# Mutating a helical minibinder against a metallo-beta-lactamase domain protein

How do you grip a surface where small greasy patches sit among charged side chains? A binder must cover the nonpolar parts without stranding charges away from water. That is the problem posed by this site on a metallo-beta-lactamase domain-containing protein from Micrococcales. All structures and binding effects here are computed, and experiments might show otherwise.

Target sequence, possibly a single domain: MSRALETIVQQVHLPAGMAGPDKLSFDVRCFVLPIAEGIVLIDTGLAGSIVEIELALDRVGAGWSDVSDVVLTHSHPDHVGGLDDVLSRTTGVAVWAGDGESDAVVPGGLLQPASDGQQIRGLRVIRTPGHTEGHLSLMLEDEGLMFVGDTVGVMDGTMVRPPAPFTADPAEAERSLWKIADMSPDRMVFSHGAELRDAGSRLLALLEEPSVAP

Starting binder, 74 residues: MSSSEREEERRELREFIRAQIEYIRGLVERFAEHIEEFLGSPSEELYRRSKDYIKAISIALDQLEELIEALARQ

Here is the predicted structure of the unmutated complex.
Amino acid sequence: MSRALETIVQQVHLPAGMAGPDKLSFDVRCFVLPIAEGIVLIDTGLAGSIVEIELALDRVGAGWSDVSDVVLTHSHPDHVGGLDDVLSRTTGVAVWAGDGESDAVVPGGLLQPASDGQQIRGLRVIRTPGHTEGHLSLMLEDEGLMFVGDTVGVMDGTMVRPPAPFTADPAEAERSLWKIADMSPDRMVFSHGAELRDAGSRLLALLEEPSVAP
Amino acid sequence: MSSSEREEERRELREFIRAQIEYIRGLVERFAEHIEEFLGSPSEELYRRSKDYIKAISIALDQLEELIEALARQ
């Protein structure tokens, strides 16, 4: 059965000097994914996201008791900002992240390491390190849909690498992008920016450009 | 920062402030719709949702204050 993916979008405006010499305006996206056994949340957005997540749950006819898993692509603040709120509304939810993400984000016993190739409720874990050490992407194979986190994003309709200050290991991130390209997903959804048509071709075009950030 | 760069930063901060105000307006409107349900039939679930809206509005106001302070420092 086809799944009704819900996308939560929060807007960020950072004045010049806050995250670098230039201002930044971008969106932050996290996802509500219905599955046969309930709901998987993919990231939790920025603080305040819980009202948007609940609205998305309502739109798919679900409630907090239907949420079985939270999968974090990585532990940057714009992906874990709603996590405490989500945990306060749920019971027995499993929280997943890749090895190398900070345990300080989710105190003991709740964070479960997700291994490359592991299946979480029909999502295949793909380790895509570089942006962070433990960054993971997720593949919903029956729909050809890949959640790519911050491996790439979209700015003004153009696929772009994340800003250099936010990427821990650019060379490893580049290898992870080739890994994604080799998987040839039909669709990609991003944690920053709207879904693009022909994402596979756009990713290949991006990889023909140097990954040098000055 | 040159005076030209400061003028541009101020213009951009004004745009961000306006956008944040519109976001807060939307949150308050959604909260106002929700609160009528709570007032009509209070429950623990609706109380928690009310608290969620109050928290989201409070966070958005803190962000607005930061933008206003940044503009004032220009």

Every mutation is in the binder, and each mutant is built on and compared with the reference, the best design so far.

## p.Glu9Trp and p.Tyr53Leu

Which way does this pair shift affinity?

Result: Downward; predicted affinity drops sharply. Glu9, on helix 1, hydrogen-bonds to the target's Ala16 backbone, while Tyr53, on helix 2, rests on target Val51. The mutant cannot be placed reliably, so neither change can be singled out.

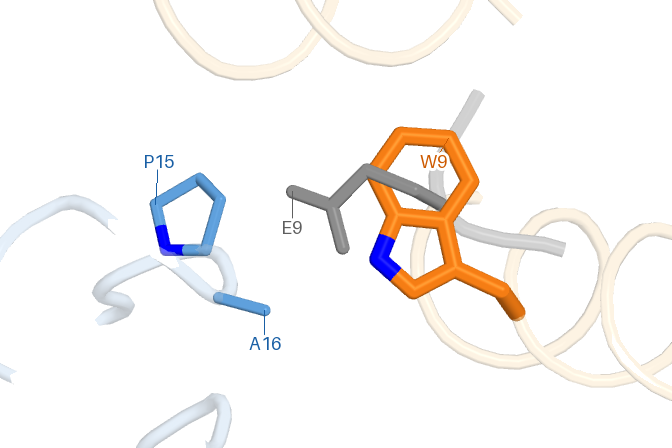
The p.Glu9Trp site, with the old side chain gray, the new one orange, and target Pro15 and Ala16 blue. In every panel, a dashed line is a polar contact in that particular model; the text goes by what most predictions agree on, which may be fewer bonds.

## p.Leu13Tyr and p.Glu66Met

Will the target be bound less tightly after these mutations?

Result: No, far more tightly, by prediction. Tyr13 keeps leucine's contact with target Pro15, adds packing against target Lys23 and hydrogen-bonds to the target's Ala16 backbone. Binder Glu9 trades that backbone for a salt bridge with target Lys23.

Glu66 has no steady partner, whereas Met66 meets target Met18, a natural pairing of flexible nonpolar chains. Both mutations plausibly improve the hold on this loop, and both enter the reference.

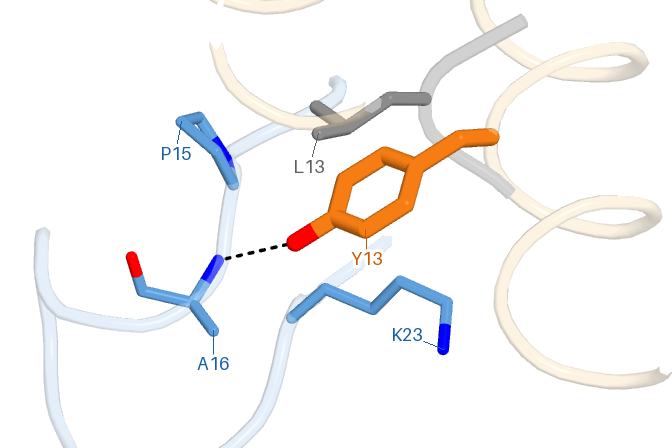
p.Leu13Tyr beside target Pro15, Ala16 and Lys23.

## p.Tyr13Gln, p.Tyr23Arg and p.Ile59Val

Does this mutant lose affinity?

Result: Yes, a large loss is predicted. It gives up the Tyr13 ring, replaces a tyrosine grazing target Glu52 and shortens the side chain against target Ala47. Reduced packing may be responsible, but no dependable complex emerges.

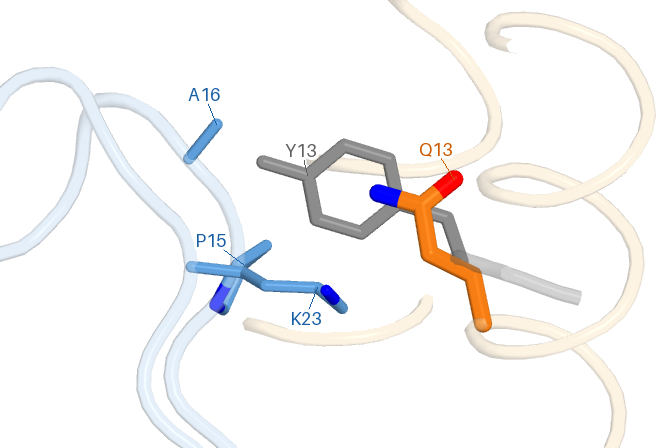
p.Tyr13Gln with target Pro15, Ala16 and Lys23.

## p.Glu12Tyr and p.Leu67Phe

Where do these aromatic substitutions move affinity?

Result: Far downward, in the model. Glu12 forms a salt bridge with target Lys23, which tyrosine cannot replace. Leu67 lies against target His13 and Pro15, where a ring might be crowded, although the mutant's position is uncertain.

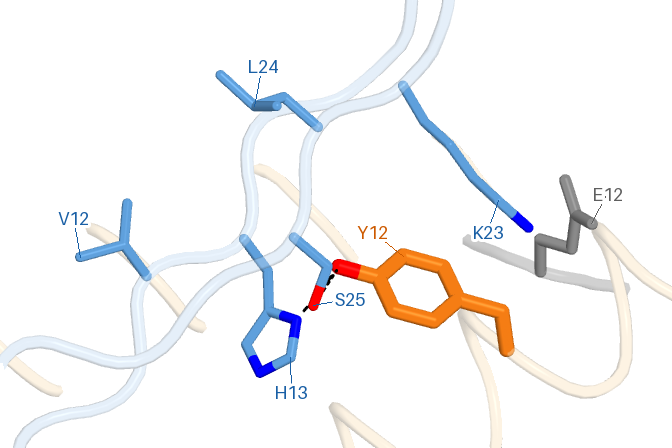
p.Glu12Tyr near target His13, Lys23 and Ser25.

## p.Leu27Phe, p.Asp52Tyr and p.Tyr53Ser

Is binding looser after these changes?

Result: Yes, it is expected to be much looser. Leu27 only brushes the target, but Asp52 pairs with target Arg89 and Tyr53 covers target Val51. Losing that charge and ring could matter, though the new contacts are unresolved.

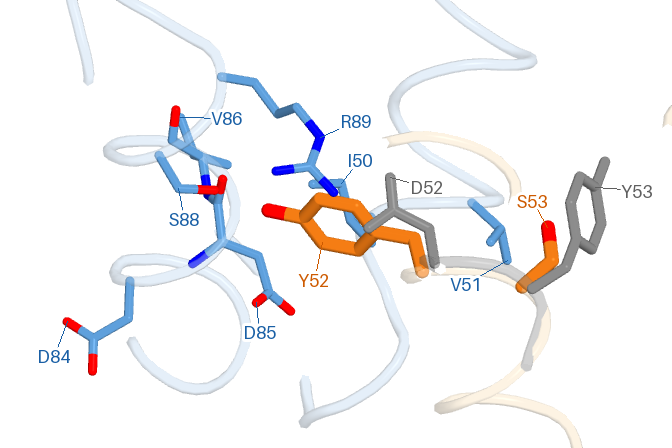
p.Asp52Tyr and p.Tyr53Ser overlaid on the reference pose, near target Ile50, Val51 and Arg89.

## p.Arg49Ser and p.Met66Ile

Does this pair cost affinity?

Result: Yes, the computed cost is large. Serine cannot reproduce Arg49's salt bridge to target Glu54, and branched isoleucine may fit target Met18 less easily than methionine. Without a credible bound structure, both explanations remain tentative.

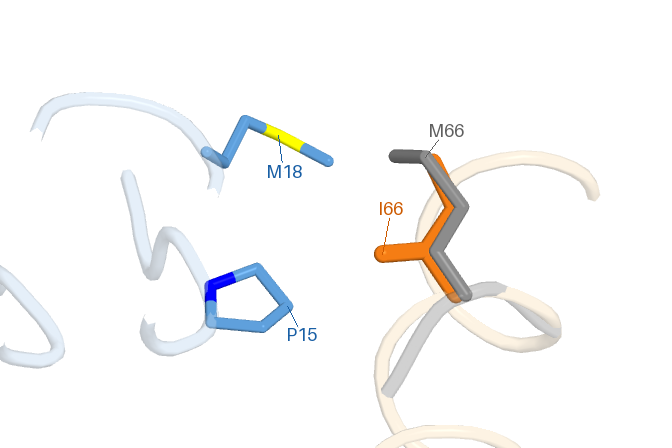
p.Met66Ile beside target Pro15 and Met18.

## p.Glu9Asp and p.Tyr23Phe

In which direction do these mutations push affinity?

Result: Downward; a steep fall is predicted. Aspartate shortens the acid reaching target Lys23, and phenylalanine removes a hydroxyl from a residue skimming target Glu52. The mutant has no trustworthy placement, and these contacts hardly explain so large an effect.

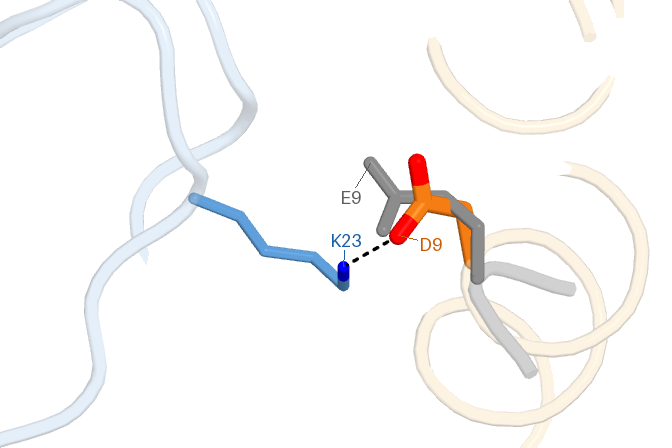
p.Glu9Asp with target Lys23.

## p.Tyr53Leu and p.Leu67Phe

Will this mutant hold the target less tightly?

Result: Yes, far less tightly, the model suggests. Packing against target Val51, His13 and Pro15 is at stake, and no clear binding arrangement is found. Both replacements are hydrophobic, so shape may matter as well as greasiness.

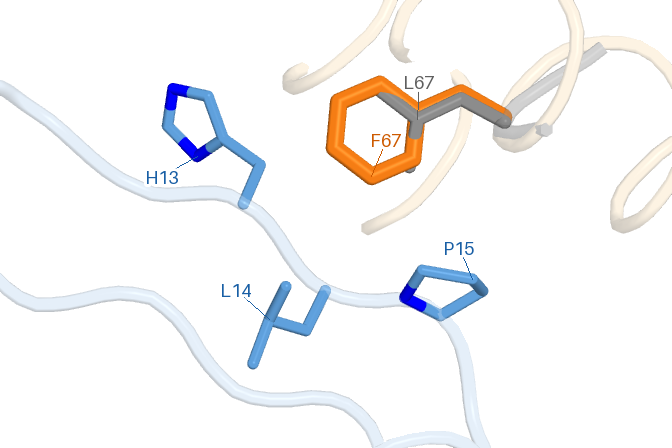
p.Leu67Phe overlaid on the reference pose, beside target His13, Leu14 and Pro15.

## p.Leu27Arg, p.Arg49Gln and p.Ala56Leu

Is affinity lost with this trio?

Result: Yes, predicted affinity falls heavily. Glutamine removes the charge facing target Glu54, leucine adds bulk where Ala56 meets target Val51, and position 27 gains a charge at the interface's edge. Any could contribute, as the bound geometry is unclear.

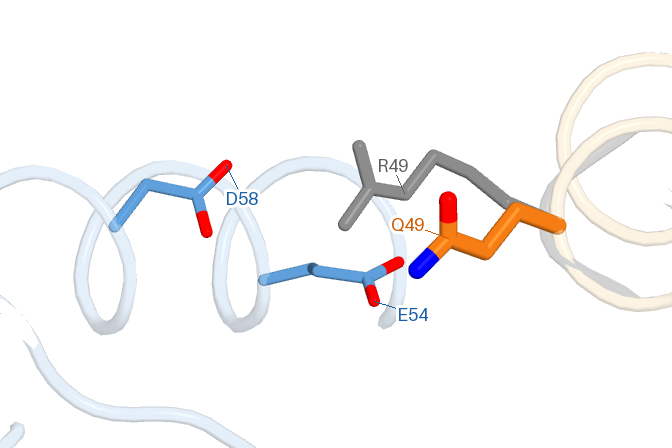
p.Arg49Gln overlaid on the reference pose, with target Glu54 and Asp58.

## p.Tyr13Leu and p.Arg48Gln

Which way does affinity go here?

Result: Downward; modelled affinity drops. Leu13 still touches target Pro15 but loses tyrosine's contacts with target Lys23 and Ala16. Binder Glu9 and Phe16 also let go of that lysine. Gln48 stays against target Arg89, shedding both a like-charge pairing and a backbone hydrogen bond. The outcome fits a useful role for Tyr13 without isolating it.

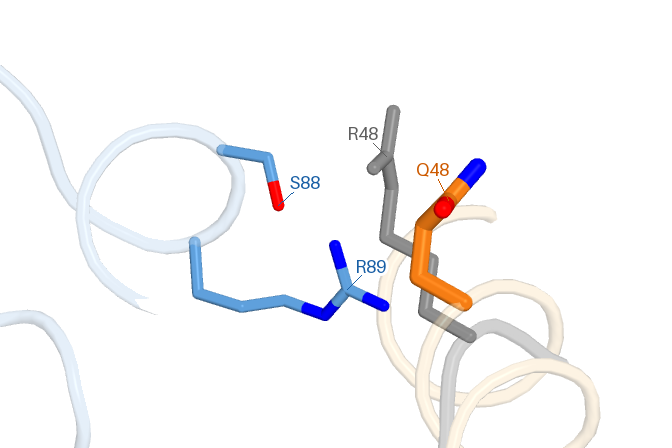
p.Arg48Gln beside target Ser88 and Arg89.

## p.Tyr13Phe, p.Arg48Glu and p.Leu67Ile

Do these mutations loosen binding?

Result: Yes, greatly, according to the prediction. Phenylalanine lacks the hydroxyl that presumably bonds to target Ala16, and isoleucine reshapes the contact with target His13 and Pro15. Glu48 could attract target Arg89, but no reliable structure shows whether it does.

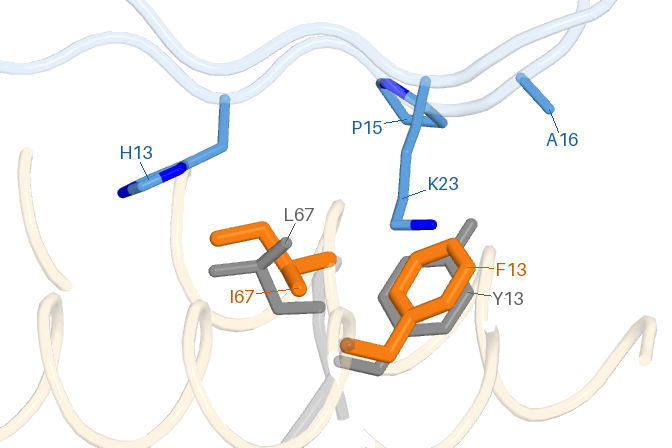
p.Tyr13Phe and p.Leu67Ile with target His13, Pro15, Ala16 and Lys23.

## p.Phe16Asp, p.Ala19Glu and p.His34Leu

Does this mutant lose affinity for the target?

Result: No, it makes a large predicted gain. Phe16 lies against target His13, Lys23 and Ser25, all polar. Asp16 hydrogen-bonds to that histidine and forms a salt bridge with the lysine. Where Ala19 simply touches target His13, Glu19 hydrogen-bonds to it and reaches target Gln11. Position 34 has no steady contact before or after.

Elsewhere, binder Tyr23 gains a hydrogen bond to target Glu52, Arg48 pairs with target Glu54, and Ala70 meets target Pro15. Binder Glu9 and Glu12 lose their bridges to target Lys23. The new acids probably complement this polar patch better, although their separate effects are unknown. All three mutations join the reference.

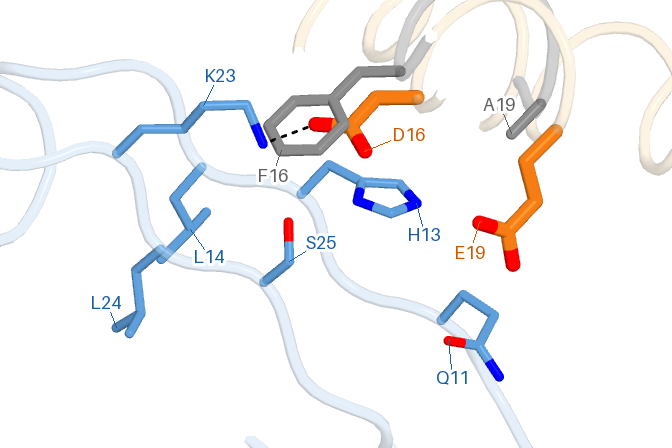
p.Phe16Asp and p.Ala19Glu with target Gln11, His13, Lys23 and Ser25.

## p.Arg48Gln, p.Arg49Tyr and p.Ile59Leu

How does affinity shift with these helix 2 mutations?

Result: Downward; weaker binding is expected. Both arginines' salt bridges to target Glu54 disappear, as does Arg49's to target Asp58. Tyr49 still leans on target Glu54, and Leu59 on target Ala47. Binder Glu19 loses its hydrogen bond to target His13, while binder Gln63 gains one to that residue's backbone. Lost charge pairing is a plausible cause.

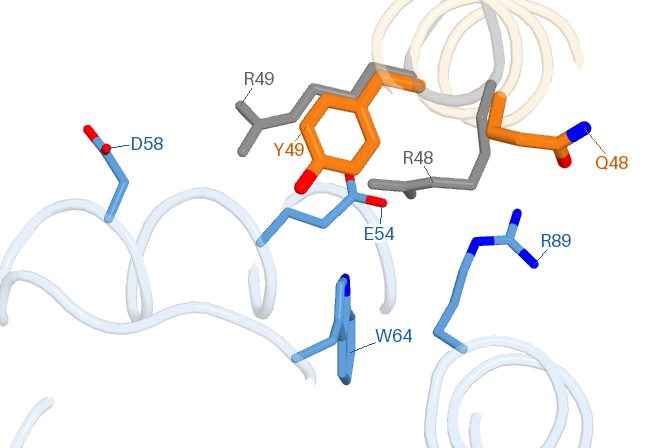
p.Arg49Tyr and p.Arg48Gln among target Glu54, Asp58, Trp64 and Arg89.

## p.Tyr23Phe and p.Tyr53Asp

Will the target be held less tightly after these substitutions?

Result: Yes, computed binding is far weaker. Phenylalanine cannot make Tyr23's hydrogen bond to target Glu52, and aspartate would put a charge against nonpolar target Val51. Both look unfavorable, though the model settles on no convincing complex.

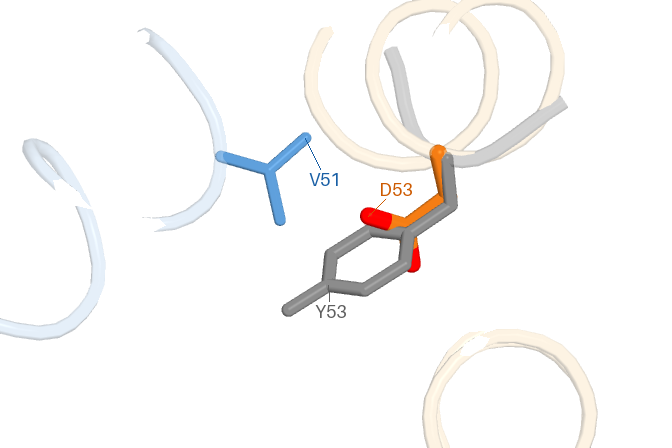
p.Tyr53Asp beside target Val51.

## p.Ser3Glu, p.Gly26Ser and p.Tyr47Leu

Does this combination give up affinity?

Result: No, predicted affinity is roughly preserved. None of these positions steadily touches the target, before or after. Binder Tyr23 adds packing against target Glu52, but the reference stays unchanged.

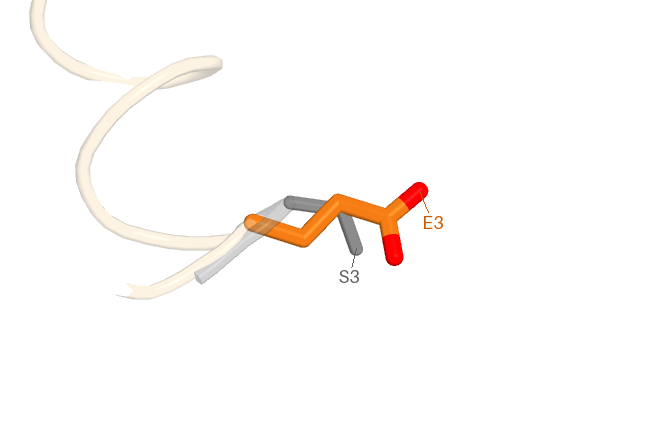
p.Ser3Glu, with no target residue close enough to draw.

## The final design

The best design carries p.Leu13Tyr, p.Phe16Asp, p.Ala19Glu, p.His34Leu and p.Glu66Met. It is predicted to bind far better than the start, with a confidently modelled interface.

Final sequence: MSSSEREEERREYREDIREQIEYIRGLVERFAELIEEFLGSPSEELYRRSKDYIKAISIALDQLEMLIEALARQ

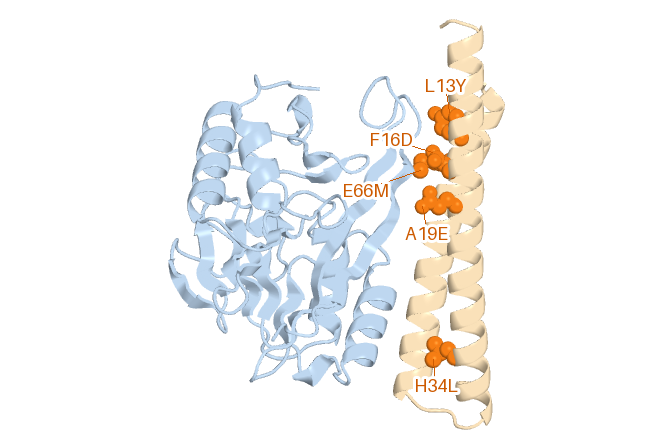
The final complex, with the target pale blue, the binder pale orange and changed side chains as orange spheres.

## What this target wants

On helix 1, the predictions favor tyrosine at 13, combining packing and hydrogen bonding at the target's Pro15 loop. They favor acids at 16 and 19 for the patch around target His13 and Lys23, with binder Tyr23 and Arg30 facing target Glu52.

On helix 2, they favor arginines at 48 and 49 for the target's Glu54 and Asp58 patch, and an acid at 52 for target Arg89. Binder Tyr53 and small Ala56 cover target Val51, while nonpolar Ile59, Met66, Leu67 and Ala70 complete the packing.

Mutants that strip those charges, replace the interface tyrosines or reshape Leu67 all fare worse in the predictions. Such changes are best avoided, bearing in mind that each is seen only alongside others.